Target, the NADP-dependent oxidoreductase domain-containing protein of Verticillium dahliae: MPTIESVTLLNGEMMPKLGFGVYLSPPEVLERLHAEGKAKSIGVSNFGIQHIEGLKRTAKVWPPHVNQIELHPWLQQKEIVSYCNNHGITVQAYCPLARGQRFDDVTLQRVAEKHDVAPSQILIKYSLQKGWVPLPKSDNPARIEANFNVQFTLDNDDMIGLDGLDQGRAGALVQAVDN

Starting minibinder: EEEVELTPAEAIAILREGRMRVVATPEGARVYDEETDRLITNPQPVQRTADGDYIVFLPNGDLPLEAN

The two are predicted to dock like this:
């Protein structure tokens, strides 16, 4: 596996920029993880702005360190992303490949051809360049490794094109947050 | 084995006290309250930090952890 860079959470803990979820993971993936440990960081998932503000009543650890939401070029959720960025909350992108349902998108294909890589690699690199932590999950380690082979860089024209794909709430495969 | 389902406030309090122990098993990650040995049963997806510790999550809806 190539070395994976990390981001620093608000509490000083370091999280890999490309992460695995242990919930619902296959057993062989879980055996590669540390068997025991402590929970030292708290994240939320599918939280909108009002949900995060609501935690203030109960938490001396506020804001949460991570907000895990659906993010890809067709659902960029700019309002909650901007809120999280303004508060130092790390944004994790789930469904970063949009479940493969958009691989025939003309813009995505053009960018993939330009860089001579797979559309999935473009989508992972897009999340990384947006400052999100993409959470691609596969029961096949070779596909995970291939998706993380993103040593190319999307230039400004690439990013403008991909940013232009946003469909707001209509682009959601699972759900957009409620703000 | 005694089980408990937590509110967000309770989960945050137990985490702040350093009481959440995470055990990865072939059947999935399990989260225990270290002082009571109770299994925390509401689904909390967990991920690892770079140092080998864990992040626990307070979900507000579906939480698919799939790449696609």
């Amino acid at each position: 596996m190539p070395t994976i860079e990390s981001v620093t959470l608000l509490n000083g803990e370091m999280m890999p920029k490309l992460g695995f979820g242990v919930y619902l993971s296959p057993p062989e993936v879980l055996e590669r993880l540390h068997a025991e440990g402590k929970a030292k960081s708290i994240g939320v998932s599918n939280f909108g702005i009002q949900h995060i503000e609501g935690l203030k009543r109960t938490a001396k650890v506020w804001p949460p360190h991570v907000n895990q939401i659906e993010l890809h070029p067709w659902l960029q959720q700019k309002e909650i992303v901007s809120y999280c960025n303004n508060h130092g909350i790390t944004v994790q992108a789930y469904c970063p490949l949009a479940r493969g349902q958009r691989f025939d998108d003309v813009t995505l294909q053009r960018v993939a051809e330009k860089h001579d890589v797979a559309p999935s690699q473009i989508l992972i690199k897009y999340s990384l360049q947006k400052g999100w932590v993409p959470l691609p999950k596969s029961d096949n380690p070779a596909r995970i490794e291939a998706n993380f082979n993103v040593q190319f860089t999307l230039d400004n024209d690439d990013m403008i094109g991909l940013d232009g794909l946003d469909q707001g709430r209509a682009g959601a495969l699972v759900q957009a947050v409620d703000n | 084995e005694e089980e408990v389902e937590l509110t967000p406030a309770e989960a945050i309090a137990i985490l702040r006290e350093g009481r959440m122990r995470v055990v990865a098993t072939p059947e999935g990650a399990r989260v225990y309250d270290e002082e009571t040995d109770r299994l925390i049963t509401n689904p909390q997806p967990v991920q690892r930090t770079a140092d080998g510790d864990y992040i626990v999550f307070l979900p507000n809806g579906d939480l698919p952890l799939e790449a696609n």

All structures and binding effects described here were inferred by computation, not observed in experiments.

## Round 1: A67->L

The replacement A67->L altered a binder loop residue that rested against target P136 and K137 and shared a backbone hydrogen bond with K137. When it was introduced, the predicted complex was weaker, and the starting design remained the running best. The variant could not be placed reliably on the target, so crowding by the larger leucine was only a possible explanation.

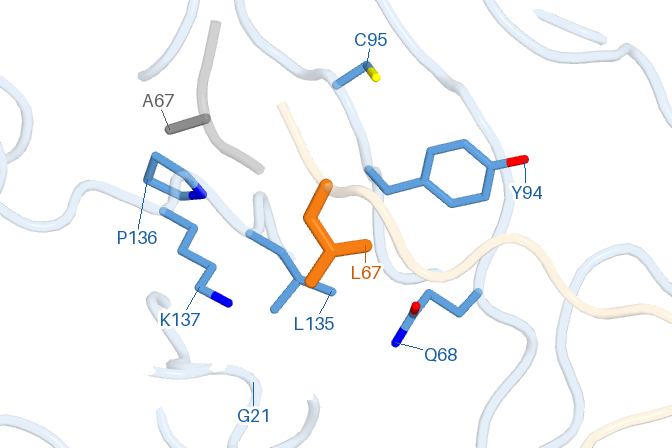
A67->L laid onto the earlier pose near target P136 and K137, with the old side chain gray, the new one orange and target residues blue. In every panel, a dashed line is a polar contact in that particular model; the discussion ignores those that don't recur across predictions.

## Round 2: V22->I

V22->I enlarged a residue in the binder's first strand whose backbone paired with target G37. The variant's modelled binding was weaker than that of the running best, and it was dropped. No dependable bound arrangement emerged, and the earlier backbone contact did not explain why so small a change mattered.

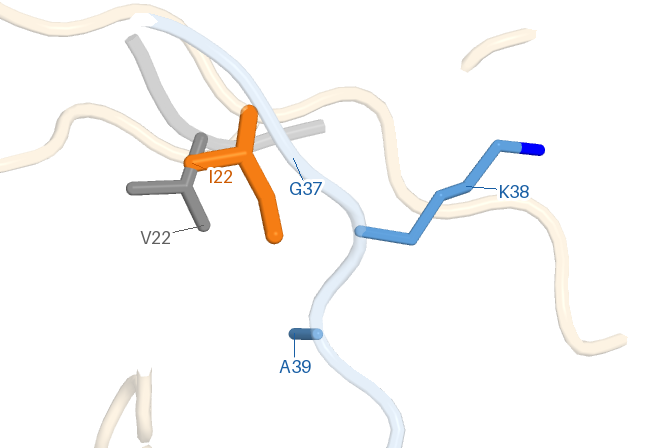
V22->I overlaid on the earlier pose beside target G37, K38 and A39.

## Round 3: A24->L/A50->S/A67->M

In A24->L/A50->S/A67->M, each replaced alanine had made backbone hydrogen bonds: strand residue A24 with target A35, and loop residues A50 and A67 with target M14 and K137, respectively. The variant was predicted to bind less strongly than the running best and was discarded. Its position on the target was uncertain, and no single replacement could be blamed.

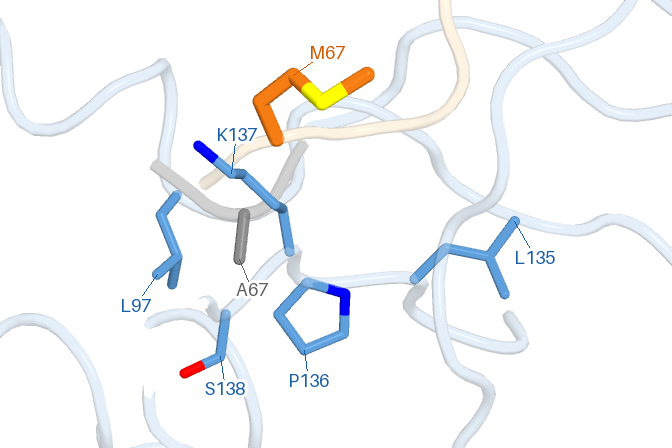
A67->M with target L135, P136, K137 and S138.

## Round 4: L15->D/G18->V

L15->D/G18->V changed binder L15, which lay in the first helix against target A39 and I42, and loop residue G18, whose backbone bonded to target K38. Once the binder took on this pair, its expected engagement was impaired, and neither was kept. No trustworthy complex was obtained. A charge on a nonpolar patch or the loss of glycine's flexibility could each have been costly.

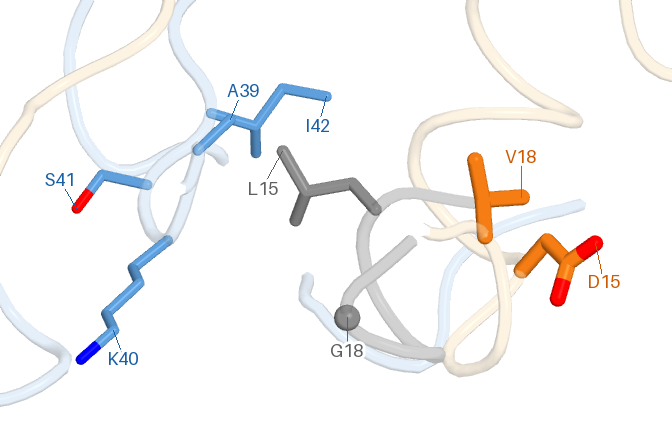
L15->D/G18->V superimposed on the earlier pose near target A39 through I42.

## Round 5: L65->Q

L65->Q put a polar amide at a binder loop position that had only grazed target Y23 and K137. With it in place, the target was predicted to be engaged worse than by the running best, which stayed unchanged. The variant's placement was unresolved, and leucine's marginal contacts offered little explanation.

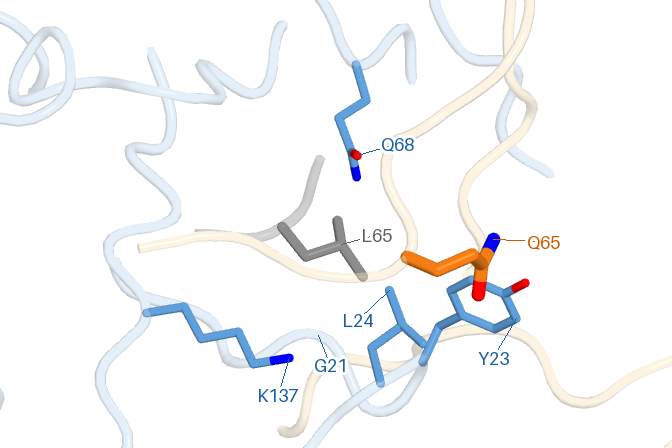
L65->Q laid onto the earlier pose near target Y23 and K137.

## Round 6: I55->A/F57->E/N60->Y

I55->A/F57->E/N60->Y altered the binder's fourth strand and the following loop. I55 had contacted target M15 and S41, F57 had covered target G43, V44, V66 and Q68, and N60 had hydrogen-bonded to target S45, N46 and H51. The variant's computed affinity decreased, so the starting design was retained. No reliable binding geometry was found. Loss of hydrophobic packing and disruption of the asparagine's bonds were plausible but inseparable causes.

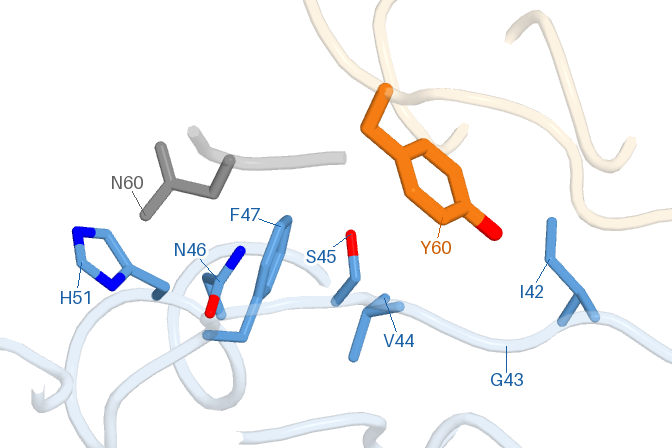
N60->Y overlaid on the earlier pose beside target S45, N46, F47 and H51.

## Round 7: P45->Q

P45->Q replaced a proline in the binder's third strand that leaned on target Y23. When glutamine was introduced, the modelled complex was tighter, and the variant became the running best.

Binder Q45 formed a hydrogen bond to target Q68, which proline's side chain could not offer. The pose also shifted, and the binder's tail gave up some contacts around target Y94 and A98. The gain may therefore have reflected the new bond, the repositioning or both.

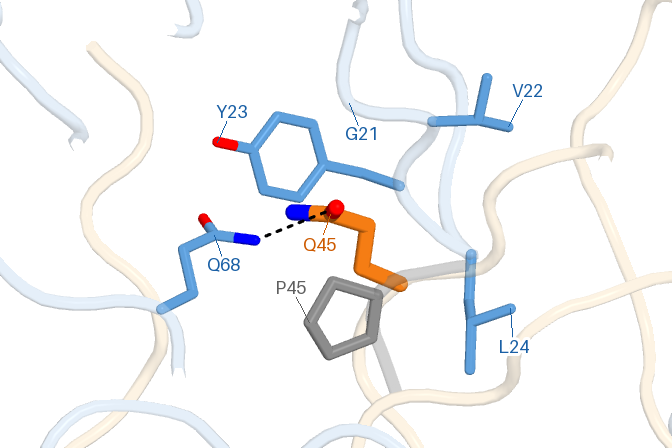
P45->Q with target V22, Y23 and Q68.

## Round 8: Y54->W

Y54->W enlarged an aromatic residue in the binder's fourth strand that lay over target G37, K38 and A39, its backbone bonded to target K38, K40 and S41. Predicted binding of this variant was stronger than that of the running best, and it was carried forward. Tryptophan preserved those contacts and also reached target A35. Its broader ring probably covered more surface without disturbing the backbone pairing.

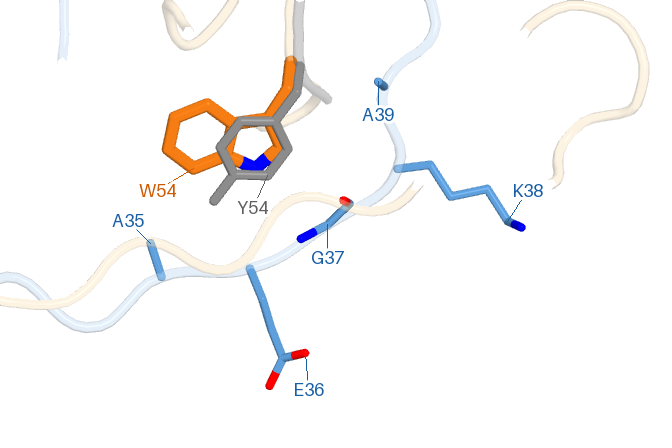
Y54->W against target A35, G37, K38 and A39.

## Round 9: I12->Y

I12->Y changed a residue of the binder's first helix that touched target I42 and V61. The variant was computed to bind less strongly than the running best and was set aside.

Tyrosine contacted target I42, L55, A59 and P64 and bonded to the backbone of target V61. However, binder L15 lost contact with target K40 and S41, and binder G18 lost its bond to target K38. In this background, accommodating the ring may have cost more than it returned.

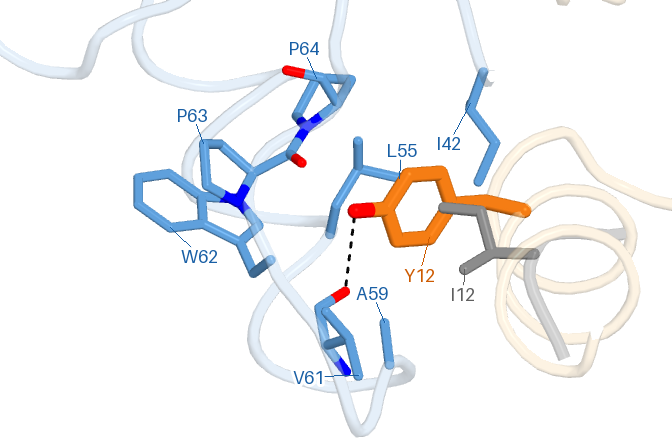
I12->Y among target I42, L55, A59, V61 and P64.

## Round 10: M20->S

M20->S shortened a residue in the binder's first strand that met target A39 through both packing and backbone pairing. Once the binder took on serine, its predicted engagement was severely impaired, and the running best stood. The variant had no well-defined bound position. Methionine's bulk may have supported this part of the interface, at least in this sequence.

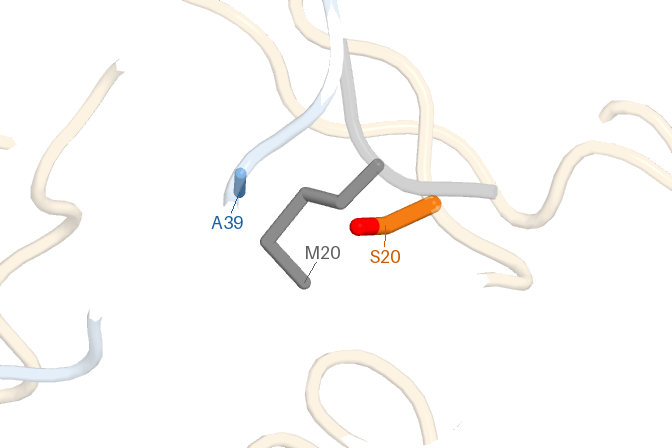
M20->S beside target A39.

## Round 11: M20->S/N68->Q

M20->S/N68->Q combined the same serine, opposite target A39, with a longer amide at the binder's terminus, where N68 had touched target K137 and paired with the backbone of target R99. With both in place, modelled engagement was far worse than for the running best, and the pair was rejected. No credible pose resulted. Serine alone had already caused a large loss, which glutamine evidently did not repair.

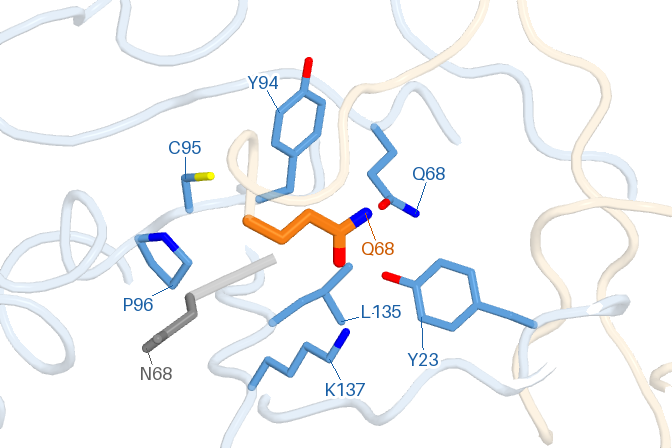
N68->Q superimposed on the earlier pose near target Y94, P96 and K137.

## Round 12: I12->Y/M20->S/A50->L

I12->Y/M20->S/A50->L revisited the binder positions facing target I42 and V61 and target A39, and also enlarged loop residue A50, which adjoined target M14. The variant's predicted affinity increased, and all three replacements entered the running best.

Binder L50 kept the backbone bond to target M14 and spread across target M14, M15 and P16. Binder Y12 lay among target I42, L55, A59 and P64 and bonded to the backbones of target V61 and P63. Binder S20 retained only the backbone pairing with target A39.

Tyrosine and serine had each been unfavorable alone, so their effects apparently depended on context. Leucine's added packing may have outweighed their costs, or the smaller serine may have helped accommodate tyrosine. A50->L was not tested alone.

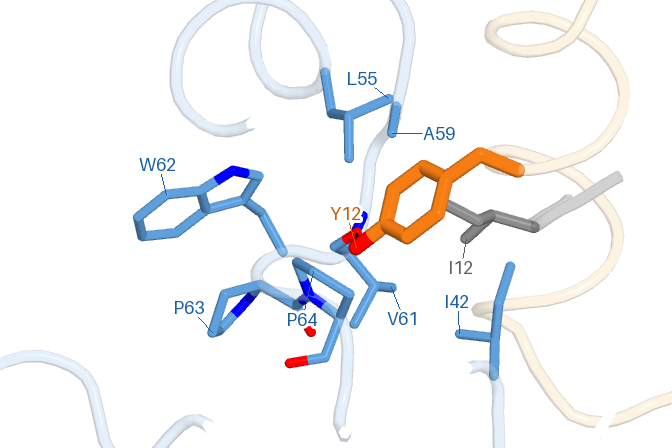
I12->Y with target I42, L55, A59, V61, P63 and P64.

## Round 13: A24->I/T25->D

A24->I/T25->D changed the end of the binder's first strand, where A24 paired with target A35 and the adjacent loop residue T25 brushed target L33. When the pair was introduced, the computed complex was tighter, and both were kept.

Isoleucine maintained the backbone bond and added packing against target L33 and A35, while aspartate only skimmed target L30, L33 and H34. Elsewhere, binder R16 and Q44 gained hydrogen bonds to target H65 and L24, respectively. The added nonpolar contact was a plausible contributor, although neither replacement was isolated.

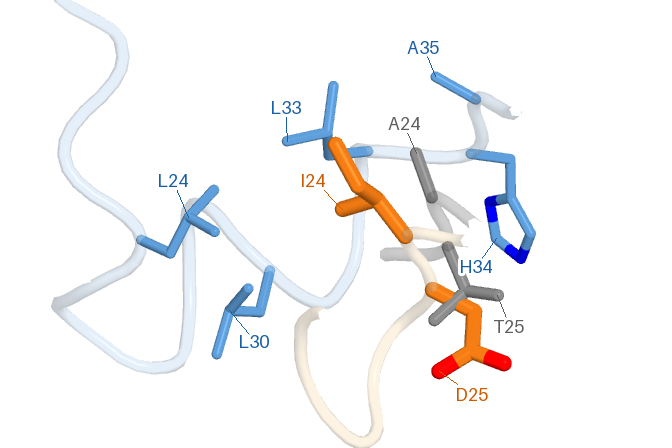
A24->I/T25->D beside target L30, L33, H34 and A35.

## Round 14: P26->F

P26->F placed an aromatic ring in a binder loop where proline had rested on target E31 and H34. The variant's expected binding was about on par with that of the running best, and it was not adopted. Phenylalanine made only glancing contact with target L30, E31 and H34. Binder V23 regained target E36 while binder I55 lost target M15, changes that may have roughly cancelled.

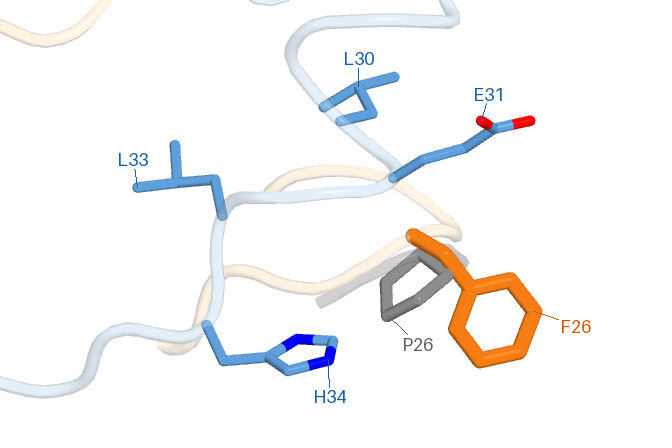
P26->F near target L30, E31 and H34.

## Round 15: G61->P

G61->P replaced a binder loop glycine that had no persistent contact with the target. The variant was predicted to bind more strongly than the running best and took its place. Proline settled against target F47, and binder E17 gained a bond to the backbone of target K60, although binder R16 lost its bond to target H65. Proline's ring probably suited the aromatic surface and may also have stiffened the loop.

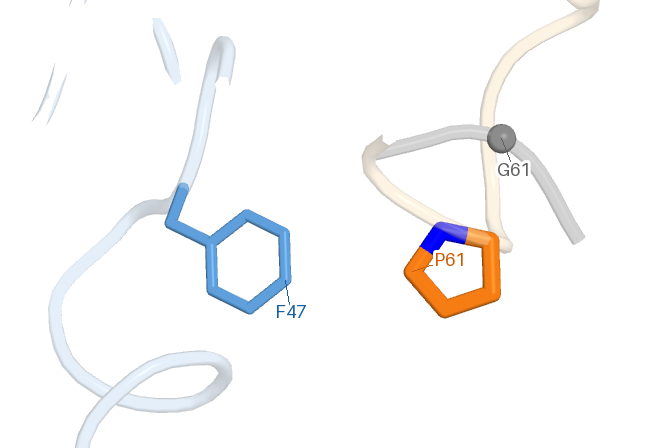
G61->P beside target F47.

## Round 16: E17->G/V31->F/E34->D

E17->G/V31->F/E34->D affected separate parts of the binder. Helix residue E17 had engaged target K60 and V61, second-strand V31 had just reached target A39, and loop residue E34 had formed a salt bridge with target K38. Once the binder took on these replacements, its modelled engagement was greatly impaired, and none was retained.

Phenylalanine pressed against target A39, but binder V22 lost its contact there, and neither glycine nor aspartate held a lasting contact. Aspartate may have been too short for the salt bridge and glycine may have loosened the helix, but their shares were unknown.

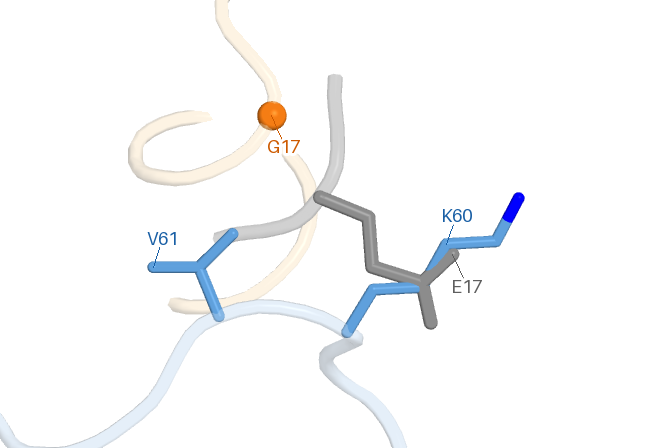
E17->G near target K60 and V61.

## Round 17: L15->Y/A67->I

L15->Y/A67->I enlarged binder helix residue L15, which touched target I42, and loop residue A67, whose backbone by then bonded to target N46 and Q175. With both in place, the target was predicted to be engaged far worse than by the running best, which was retained.

Tyrosine bonded to the backbones of target A39, K40 and S41, but isoleucine made no stable contact, binder Y12 lost target P63, and binder A13 lost target A59. The new bonds apparently did not offset the disturbance to the helix and tail, though the replacements could not be judged separately.

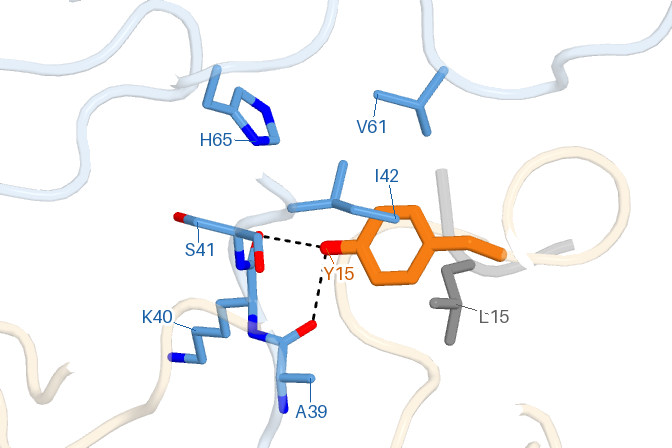
L15->Y among target A39, K40, S41, I42 and V61.

## The resulting design and the target's preferences

The overall best design came from round 15: EEEVELTPAEAYAILREGRSRVVIDPEGARVYDEETDRLITNPQQVQRTLDGDWIVFLPNPDLPLEAN

It carried I12->Y/M20->S/A24->I/T25->D/P45->Q/A50->L/Y54->W/G61->P. Its interface was modelled with confidence, and its predicted binding was far better than that of the starting design.

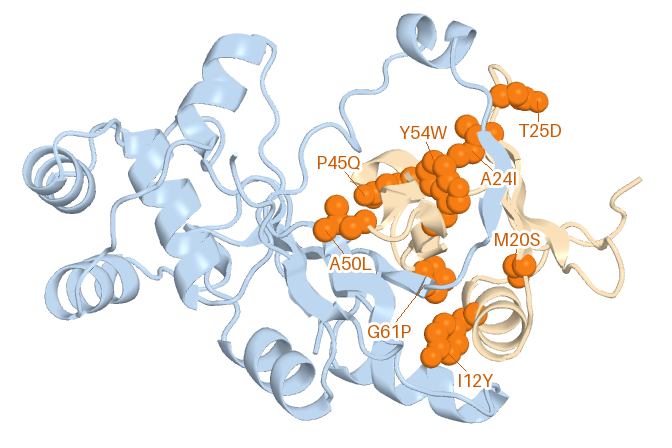
The whole final complex, with the target pale blue, the binder pale orange and side chains that differ from the start as orange spheres.

The predictions favored a binder anchored by backbone pairing, with its first strand along target A35 to A39 and its fourth strand and following loop along target K38 to S45. That framework retained hydrophobic binder I55, F57 and L58, the hydrogen-bonding N60, and salt bridges from binder E34 and D53 to target K38 and K40, respectively.

The clearest preferences were a broad aromatic ring at binder position 54, a hydrogen-bonding amide at 45 facing target Q68, and proline at 61 against target F47. Larger aliphatic side chains at binder positions 24 and 50 were favored within particular combinations. Tyrosine at 12 and serine at 20 were favored only together and alongside leucine at 50.

The predictions argued against making either of those last two replacements alone, and against isoleucine at binder position 22, glutamine at 65 and bulkier residues at 67. On evidence from combined replacements only, they also disfavored charge or a large ring at 15, stripping the fourth strand of its hydrophobic side chains, and shortening the glutamates at 17 and 34.